# Reading side-chain swaps in a minibinder for a Bro-N domain-containing protein

The target is a Bro-N domain-containing protein from Microbacteriaceae, possibly just one domain of it. Its binding site combines helical residues with neighbouring loops.

Target sequence: MWPAWFPASCPPTDAVPASGVFYRLAANNPPVEEDFRSWMEEEMLGLRRRTWSVGRDCQASACSVFDDEAEVLRLREASGATRSRSVVSGDITGSGVMKHTPSGRNASHHSWWRPLNDTAWTRFA

Starting 66-residue binder: QPEMTREEAHALLKMLARRLGISEDNLGEDARDKLIEAFSKFTGRSAAEGATAFDIYDESVRRAAQ

Predicted structure:
């Protein structure tokens, strides 16, 4: 069951069951649930103004995760805003769906659509 | 699809208002029509659900202004 605020036709039908170990930057160590907010959640809550293209609402509703730790380390170092964050990893197997969504320098990027009341975020450390 | 909570309805309508450049000081009939249309386009939910979500948002905005 998906969050009630998900856009129409989201997650996409070509997403696969979430599985495997993924990496993410977290502001908190140990991470808290708020570290797994999508861009859409941040926008809805007024926490951070984000910009994405028309038609990207579904992808913006996913949690961004990466399958390559080195890529995440480079992302952390790329901006002063992210340099203090921790790289955390966790096994998302069995929680929602995912799709490989690479862009630019983010070849290992995946979109992880977390189900309502997801607990897989608690596996990240 | 799960029912939208009051908090989710408020947050979603607030986001849609920001996208459309609609001021919370001007939640009149024109703003209401635009927000219900945007809600249905975004969620795929009915206009009736959108009207309910708007009423929650409008009430919250009016109470905060008092």

Every structure and outcome here is computed, and none has been tested experimentally. Each mutant is built on the running best and compared with it. Swapped residues always belong to the binder.

## E8D, A11L and K34E

In binder helix 1, E8 rests against target W5 and A11 against target M44. K34, in helix 2, has no lasting contact. Do these swaps raise, lower or preserve binding?

Prediction: They lower it sharply. L11 reaches target M44 and L45, E34 stays unengaged, and D8 only grazes target A4, W5 and M44. Aspartate may be too short to cover W5, though no swap is isolated.

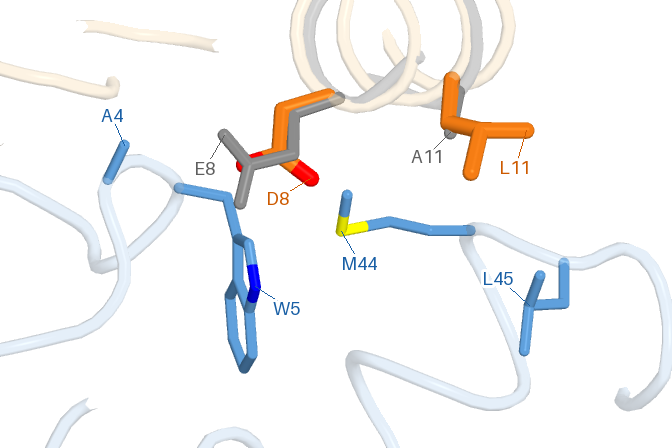
E8D and A11L near target W5, M44 and L45, with old side chains gray, new ones orange and target residues blue. Here and below, any dashes link polar atoms that lie close in one sampled model; the description keeps to bonds found in a majority of the models.

## L12M, M15A and T43V

In helix 1, L12 brushes target M44, while M15 lies against target M40, E43 and M44. T43, in helix 2, skims target F6, P7 and A8. Do these swaps compromise binding?

Prediction: Yes, severely. The binder can no longer be placed reliably. Alanine at 15 plausibly leaves a hydrophobic gap, but the other swaps may contribute.

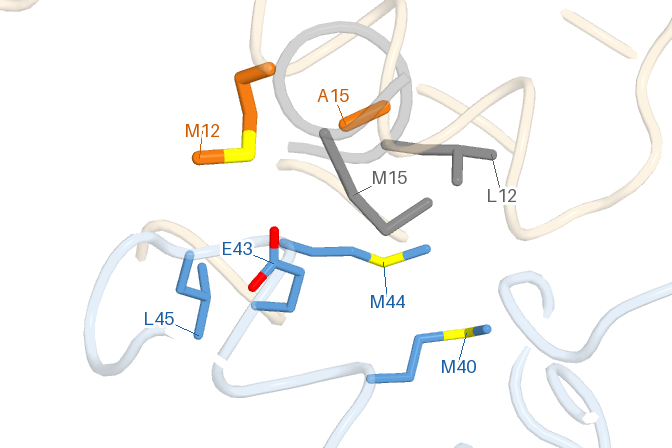
M15A and L12M beside target M40, E43, M44 and L45.

## E3I, E8D and R45V

Binder loop residue E3 grazes target A4, and E8 leans on target W5. R45, in another loop, hydrogen-bonds to the target A4 backbone. Would these swaps be worth keeping?

Prediction: No, binding declines steeply. No dependable arrangement emerges. Valine's side chain cannot hydrogen-bond, and E8 is again shortened, so either could matter.

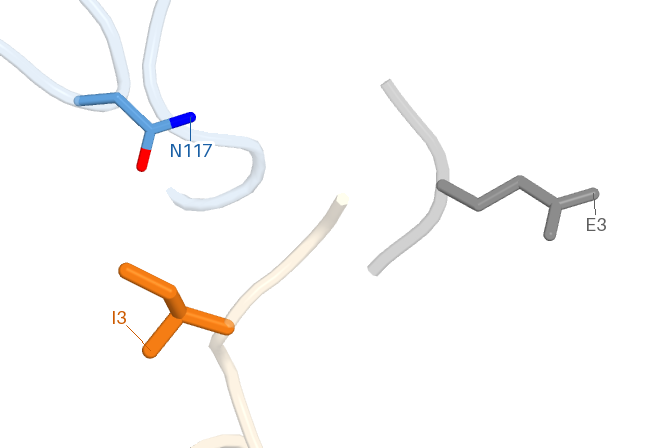
E3I near target N117, overlaid on the running best's pose.

## P2R, M15F and S40A

Binder loop residue P2 touches target M1 and A4, and M15 covers target M40, E43 and M44. S40, in helix 2, has no regular partner. Does binding rise, fall or hold?

Prediction: It holds about level. F15 adds target W52 to methionine's contacts, R2 shifts to target L116, and A40 remains unengaged. Gains and losses could be cancelling.

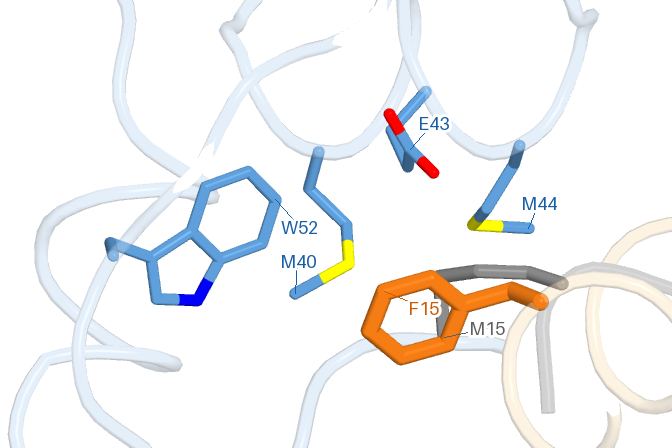
M15F among target M40, E43, M44 and W52.

## P2I

Here only P2, which sits against target M1 and A4, changes. Does isoleucine compromise binding?

Prediction: No, it roughly matches the running best. I2 makes no persistent contact, suggesting that proline's contacts are dispensable. Binder R19 gains a salt bridge to target E43 but nears the like-charged target R50, while binder R18 moves clear of target R49.

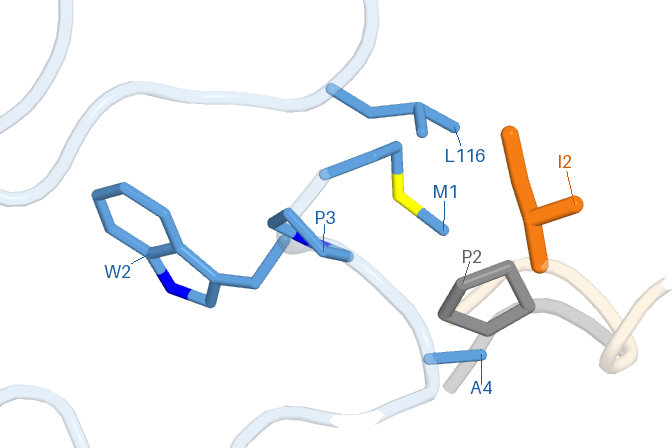
P2I beside target M1, W2, P3, A4 and L116.

## M15I, R18I and R45F

M15 covers target M40, E43 and M44. R18, also in helix 1, salt-bridges target E43, hydrogen-bonds to its backbone and lies against target R49. R45 bonds to the target A4 backbone. Are these swaps worth adopting?

Prediction: No, binding falls heavily. The complex has no trustworthy geometry. Losing both arginines' polar bonds could explain this, as could a poor fit for branched isoleucine.

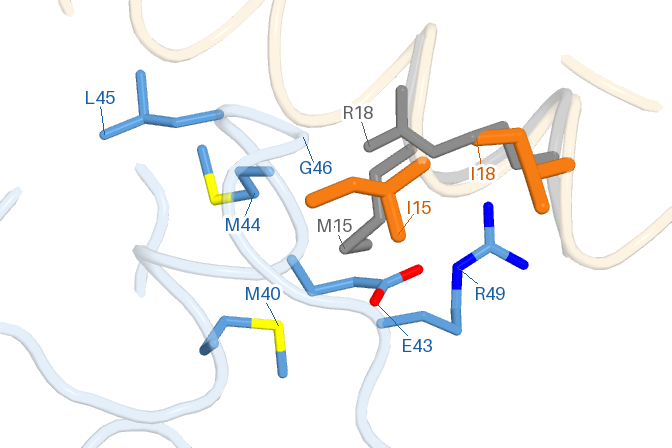
M15I and R18I near target M40, E43, M44 and R49, overlaid on the running best's pose.

## M15Y

M15 lies across target M40, E43 and M44. Does tyrosine raise, lower or preserve binding?

Prediction: It lowers it. Y15 keeps those neighbours and adds target W52, so the contacts alone do not explain the decline. Its hydroxyl may be costly to bury in largely nonpolar surroundings.

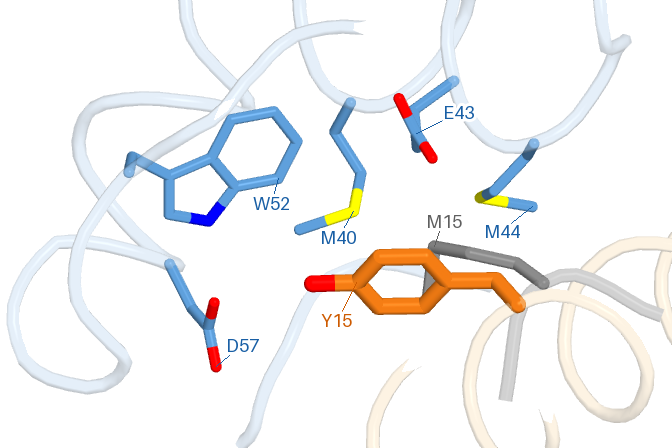
M15Y among target M40, E43, M44, W52 and D57.

## M15F

Phenylalanine alone now replaces M15 against target M40, E43 and M44. Does it compromise binding?

Prediction: No, it is an improvement, and this mutant becomes the running best. F15 retains all three contacts and reaches target W52. Its ring probably fills the space without the burden of tyrosine's hydroxyl. The level result with P2R and S40A suggests that one or both offset this gain.

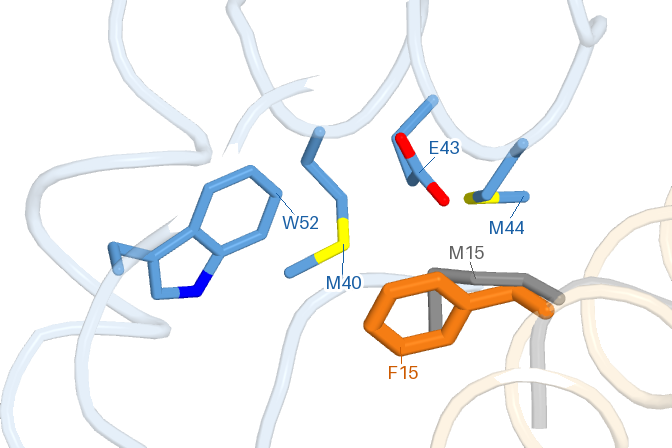
M15F with target M40, E43, M44 and W52.

## F42R

F42, in helix 2, nestles against target P7, M40 and D57, and its backbone hydrogen-bonds to that of target A8. Would arginine be worth keeping?

Prediction: No, binding declines. R42 keeps the P7 and A8 contacts, salt-bridges target D57 and bonds to the target W5 backbone, but loses M40. Binder R19 gains target V54, while binder F15 loses target M44. The new polar bonds apparently cannot repay the lost hydrophobic packing.

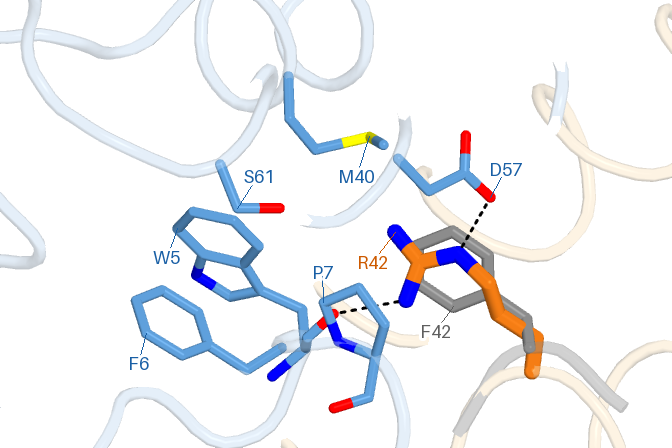
F42R near target W5, P7, M40 and D57.

## K14R

K14, in helix 1, has no consistent target partner. Does arginine raise, lower or preserve binding?

Prediction: It preserves it, and the running best stands. R14 hydrogen-bonds to the target M44 backbone. Such a bond may gain little if it merely replaces one to water.

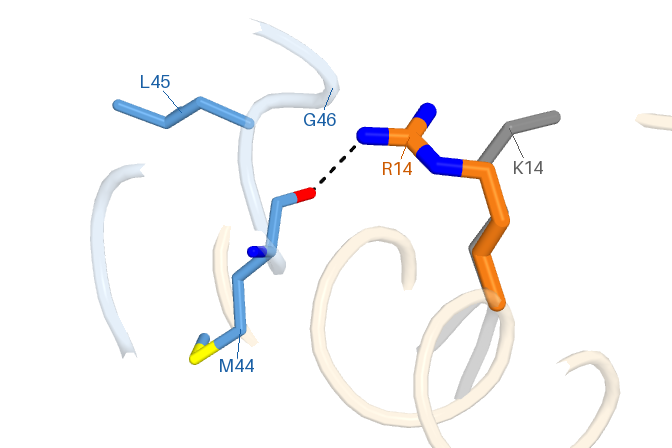
K14R beside target M44, L45 and G46.

## F15L, F42L and R45S

F15 contacts target M40, E43, M44 and W52. F42 contacts target P7, A8, M40 and D57, and R45 bonds to target A4. Do these swaps compromise binding?

Prediction: Yes, greatly. The binder's position becomes uncertain. Leucine may underfill both phenylalanine sites, and serine may not reach A4, but their effects cannot be separated.

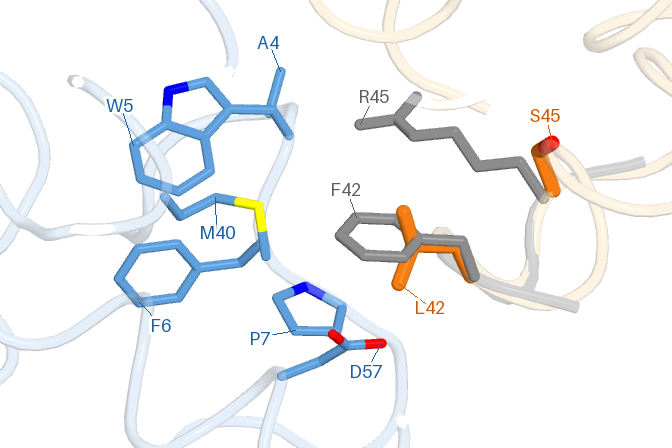
F42L and R45S near target A4, P7, M40 and D57, overlaid on the running best's pose.

## R18F, R19T and R45N

In helix 1, R18 salt-bridges target E43 and bonds to its backbone, while R19 salt-bridges target D57. R45 bonds to target A4. Are these swaps worth adopting?

Prediction: No, binding drops sharply. No convincing complex forms. Removing three positive charges, two paired with target acids, is a likely cause.

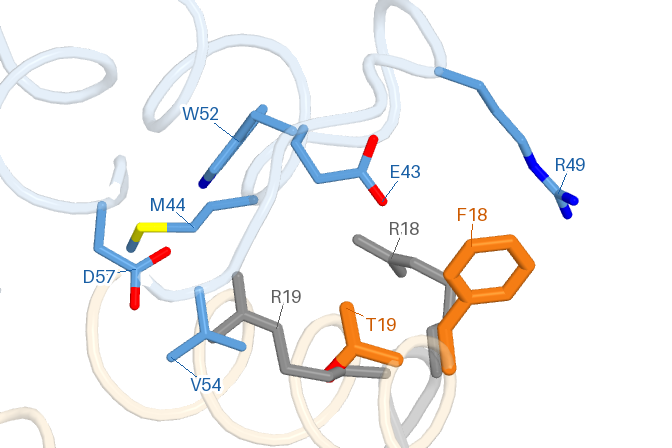
R18F and R19T near target E43, R49 and D57, overlaid on the running best's pose.

## K41W

K41, in helix 2, only brushes target A8. Does tryptophan raise, lower or preserve binding?

Prediction: It lowers it. W41 settles against target V54, and no established contact is lost, so the contacts leave the decline unexplained.

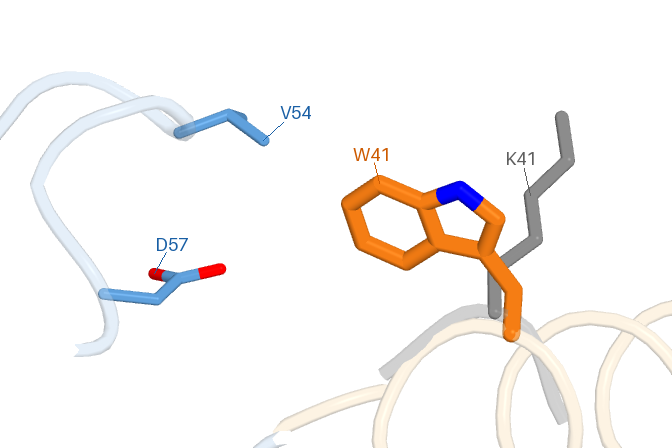
K41W beside target V54 and D57.

## E3G, K41L and F42L

E3 and K41 lightly touch target A4 and A8, respectively. F42 sits against target P7, M40 and D57, with a backbone bond to A8. Do these swaps compromise binding?

Prediction: Yes, badly. Placement is again unreliable. F42L is the natural suspect because it alters the most engaged residue, although it is never tested alone.

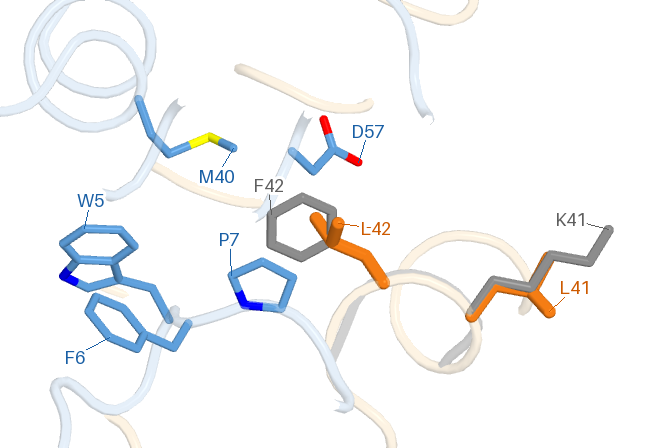
F42L and K41L near target P7, M40 and D57, overlaid on the running best's pose.

## P2Q, A11L and K14R

P2 touches target M1 and A4, A11 touches target M44, and K14 lacks a stable partner. Would these swaps be worth keeping?

Prediction: Yes, binding improves, and all three join F15 in the running best. Q2 contacts target A4 and L116, L11 lies against target M44, and R14 bonds to the M44 backbone. K14R alone changed little, and A11L earlier appeared in a much poorer mutant, so the credit belongs to the combination.

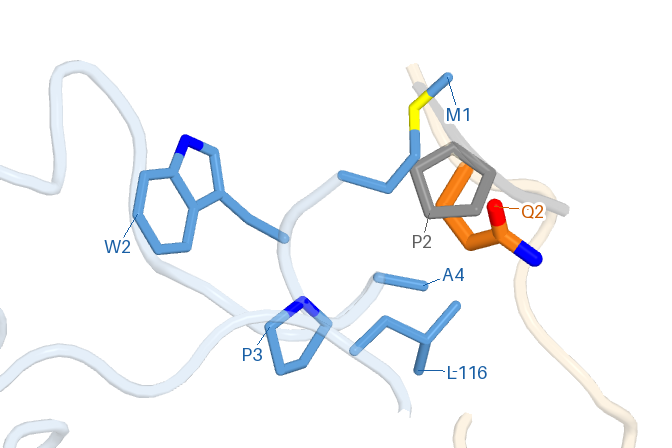
P2Q beside target M1, W2, P3, A4 and L116.

## F15H

F15 fits among target M40, E43, M44 and W52. Does histidine raise, lower or preserve binding?

Prediction: It lowers it. H15 touches the same four residues, but its ring is smaller and more polar. As with tyrosine, polarity seems to suit this patch poorly.

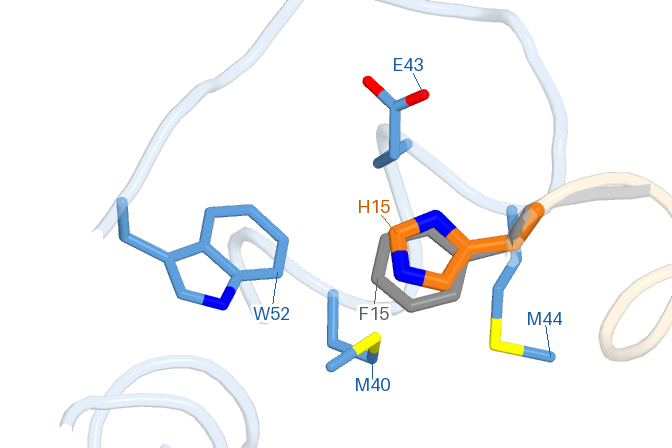
F15H among target M40, E43, M44 and W52.

## Q2Y, R14V and F42W

Q2 touches target A4 and L116, R14 bonds to target M44, and F42 contacts target P7, A8, M40 and D57. Do these swaps compromise binding?

Prediction: Yes, substantially. Y2 adds target M1, P3 and a bond to the A4 backbone. W42 keeps phenylalanine's contacts and bonds to the target W5 backbone, and binder R18 bonds to that of target E43. However, V14 disengages and binder R45 loses its bond to target A4. Those losses, or crowding by larger rings, may outweigh the additions.

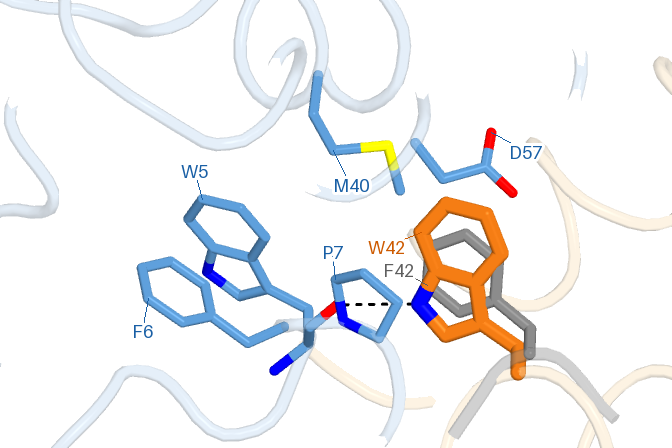
F42W near target W5, F6, P7, M40 and D57.

## L11F, R18N and F42R

L11 rests on target M44, and R18 now merely sits near the like-charged target R49. F42 contacts target P7, A8, M40 and D57. Are these swaps worth adopting?

Prediction: No, binding declines greatly. F11 reaches target M44 and L45, N18 has no lasting contact, and binder Q2 gains target M1. R42 again trades M40 packing for bonds to target D57 and W5. That swap was unfavorable alone, so it probably contributes here.

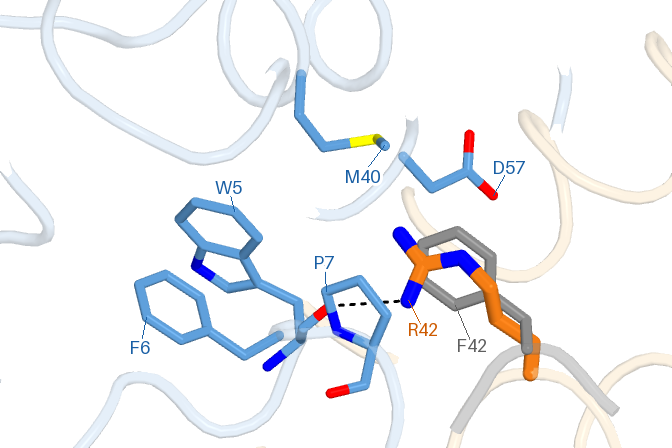
F42R with target W5, F6, P7, M40 and D57.

## What this target wants

The overall best carries P2Q, A11L, K14R and M15F. It is predicted to bind far better than the start, with a confidently modelled interface.

Final binder sequence: QQEMTREEAHLLLRFLARRLGISEDNLGEDARDKLIEAFSKFTGRSAAEGATAFDIYDESVRRAAQ

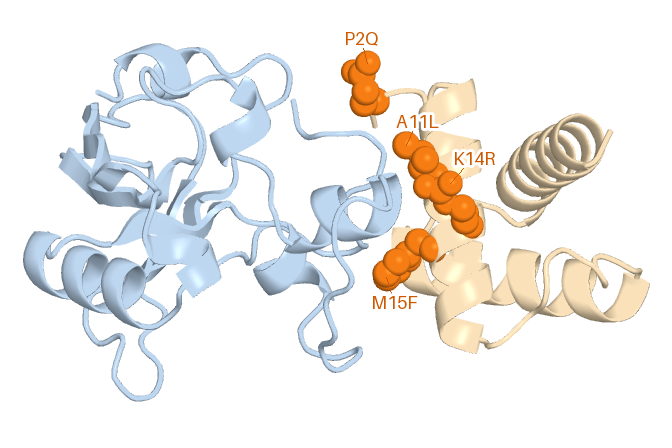
The final complex, with target pale blue, binder pale orange and changed side chains as orange spheres.

The predictions favor two phenylalanines on the binder: F15 against target M40, E43, M44 and W52, and F42 against target P7, M40 and D57, with its backbone bonded to target A8. Around them, they favor Q2, L11 and R14 as a set, supplying a contact with target L116 plus packing and a hydrogen bond at target M44.

They also support retaining binder E8 against target W5, R19 paired with target D57, R45 bonded to target A4, and R18, though these were only ever changed alongside other residues.

The predictions disfavor polar rings at binder position 15, arginine at 42 and tryptophan at 41. Mutants with smaller side chains at 15 or 42 also fare poorly. Overall, they favor close nonpolar packing around target M40 and M44 over simply adding contacts.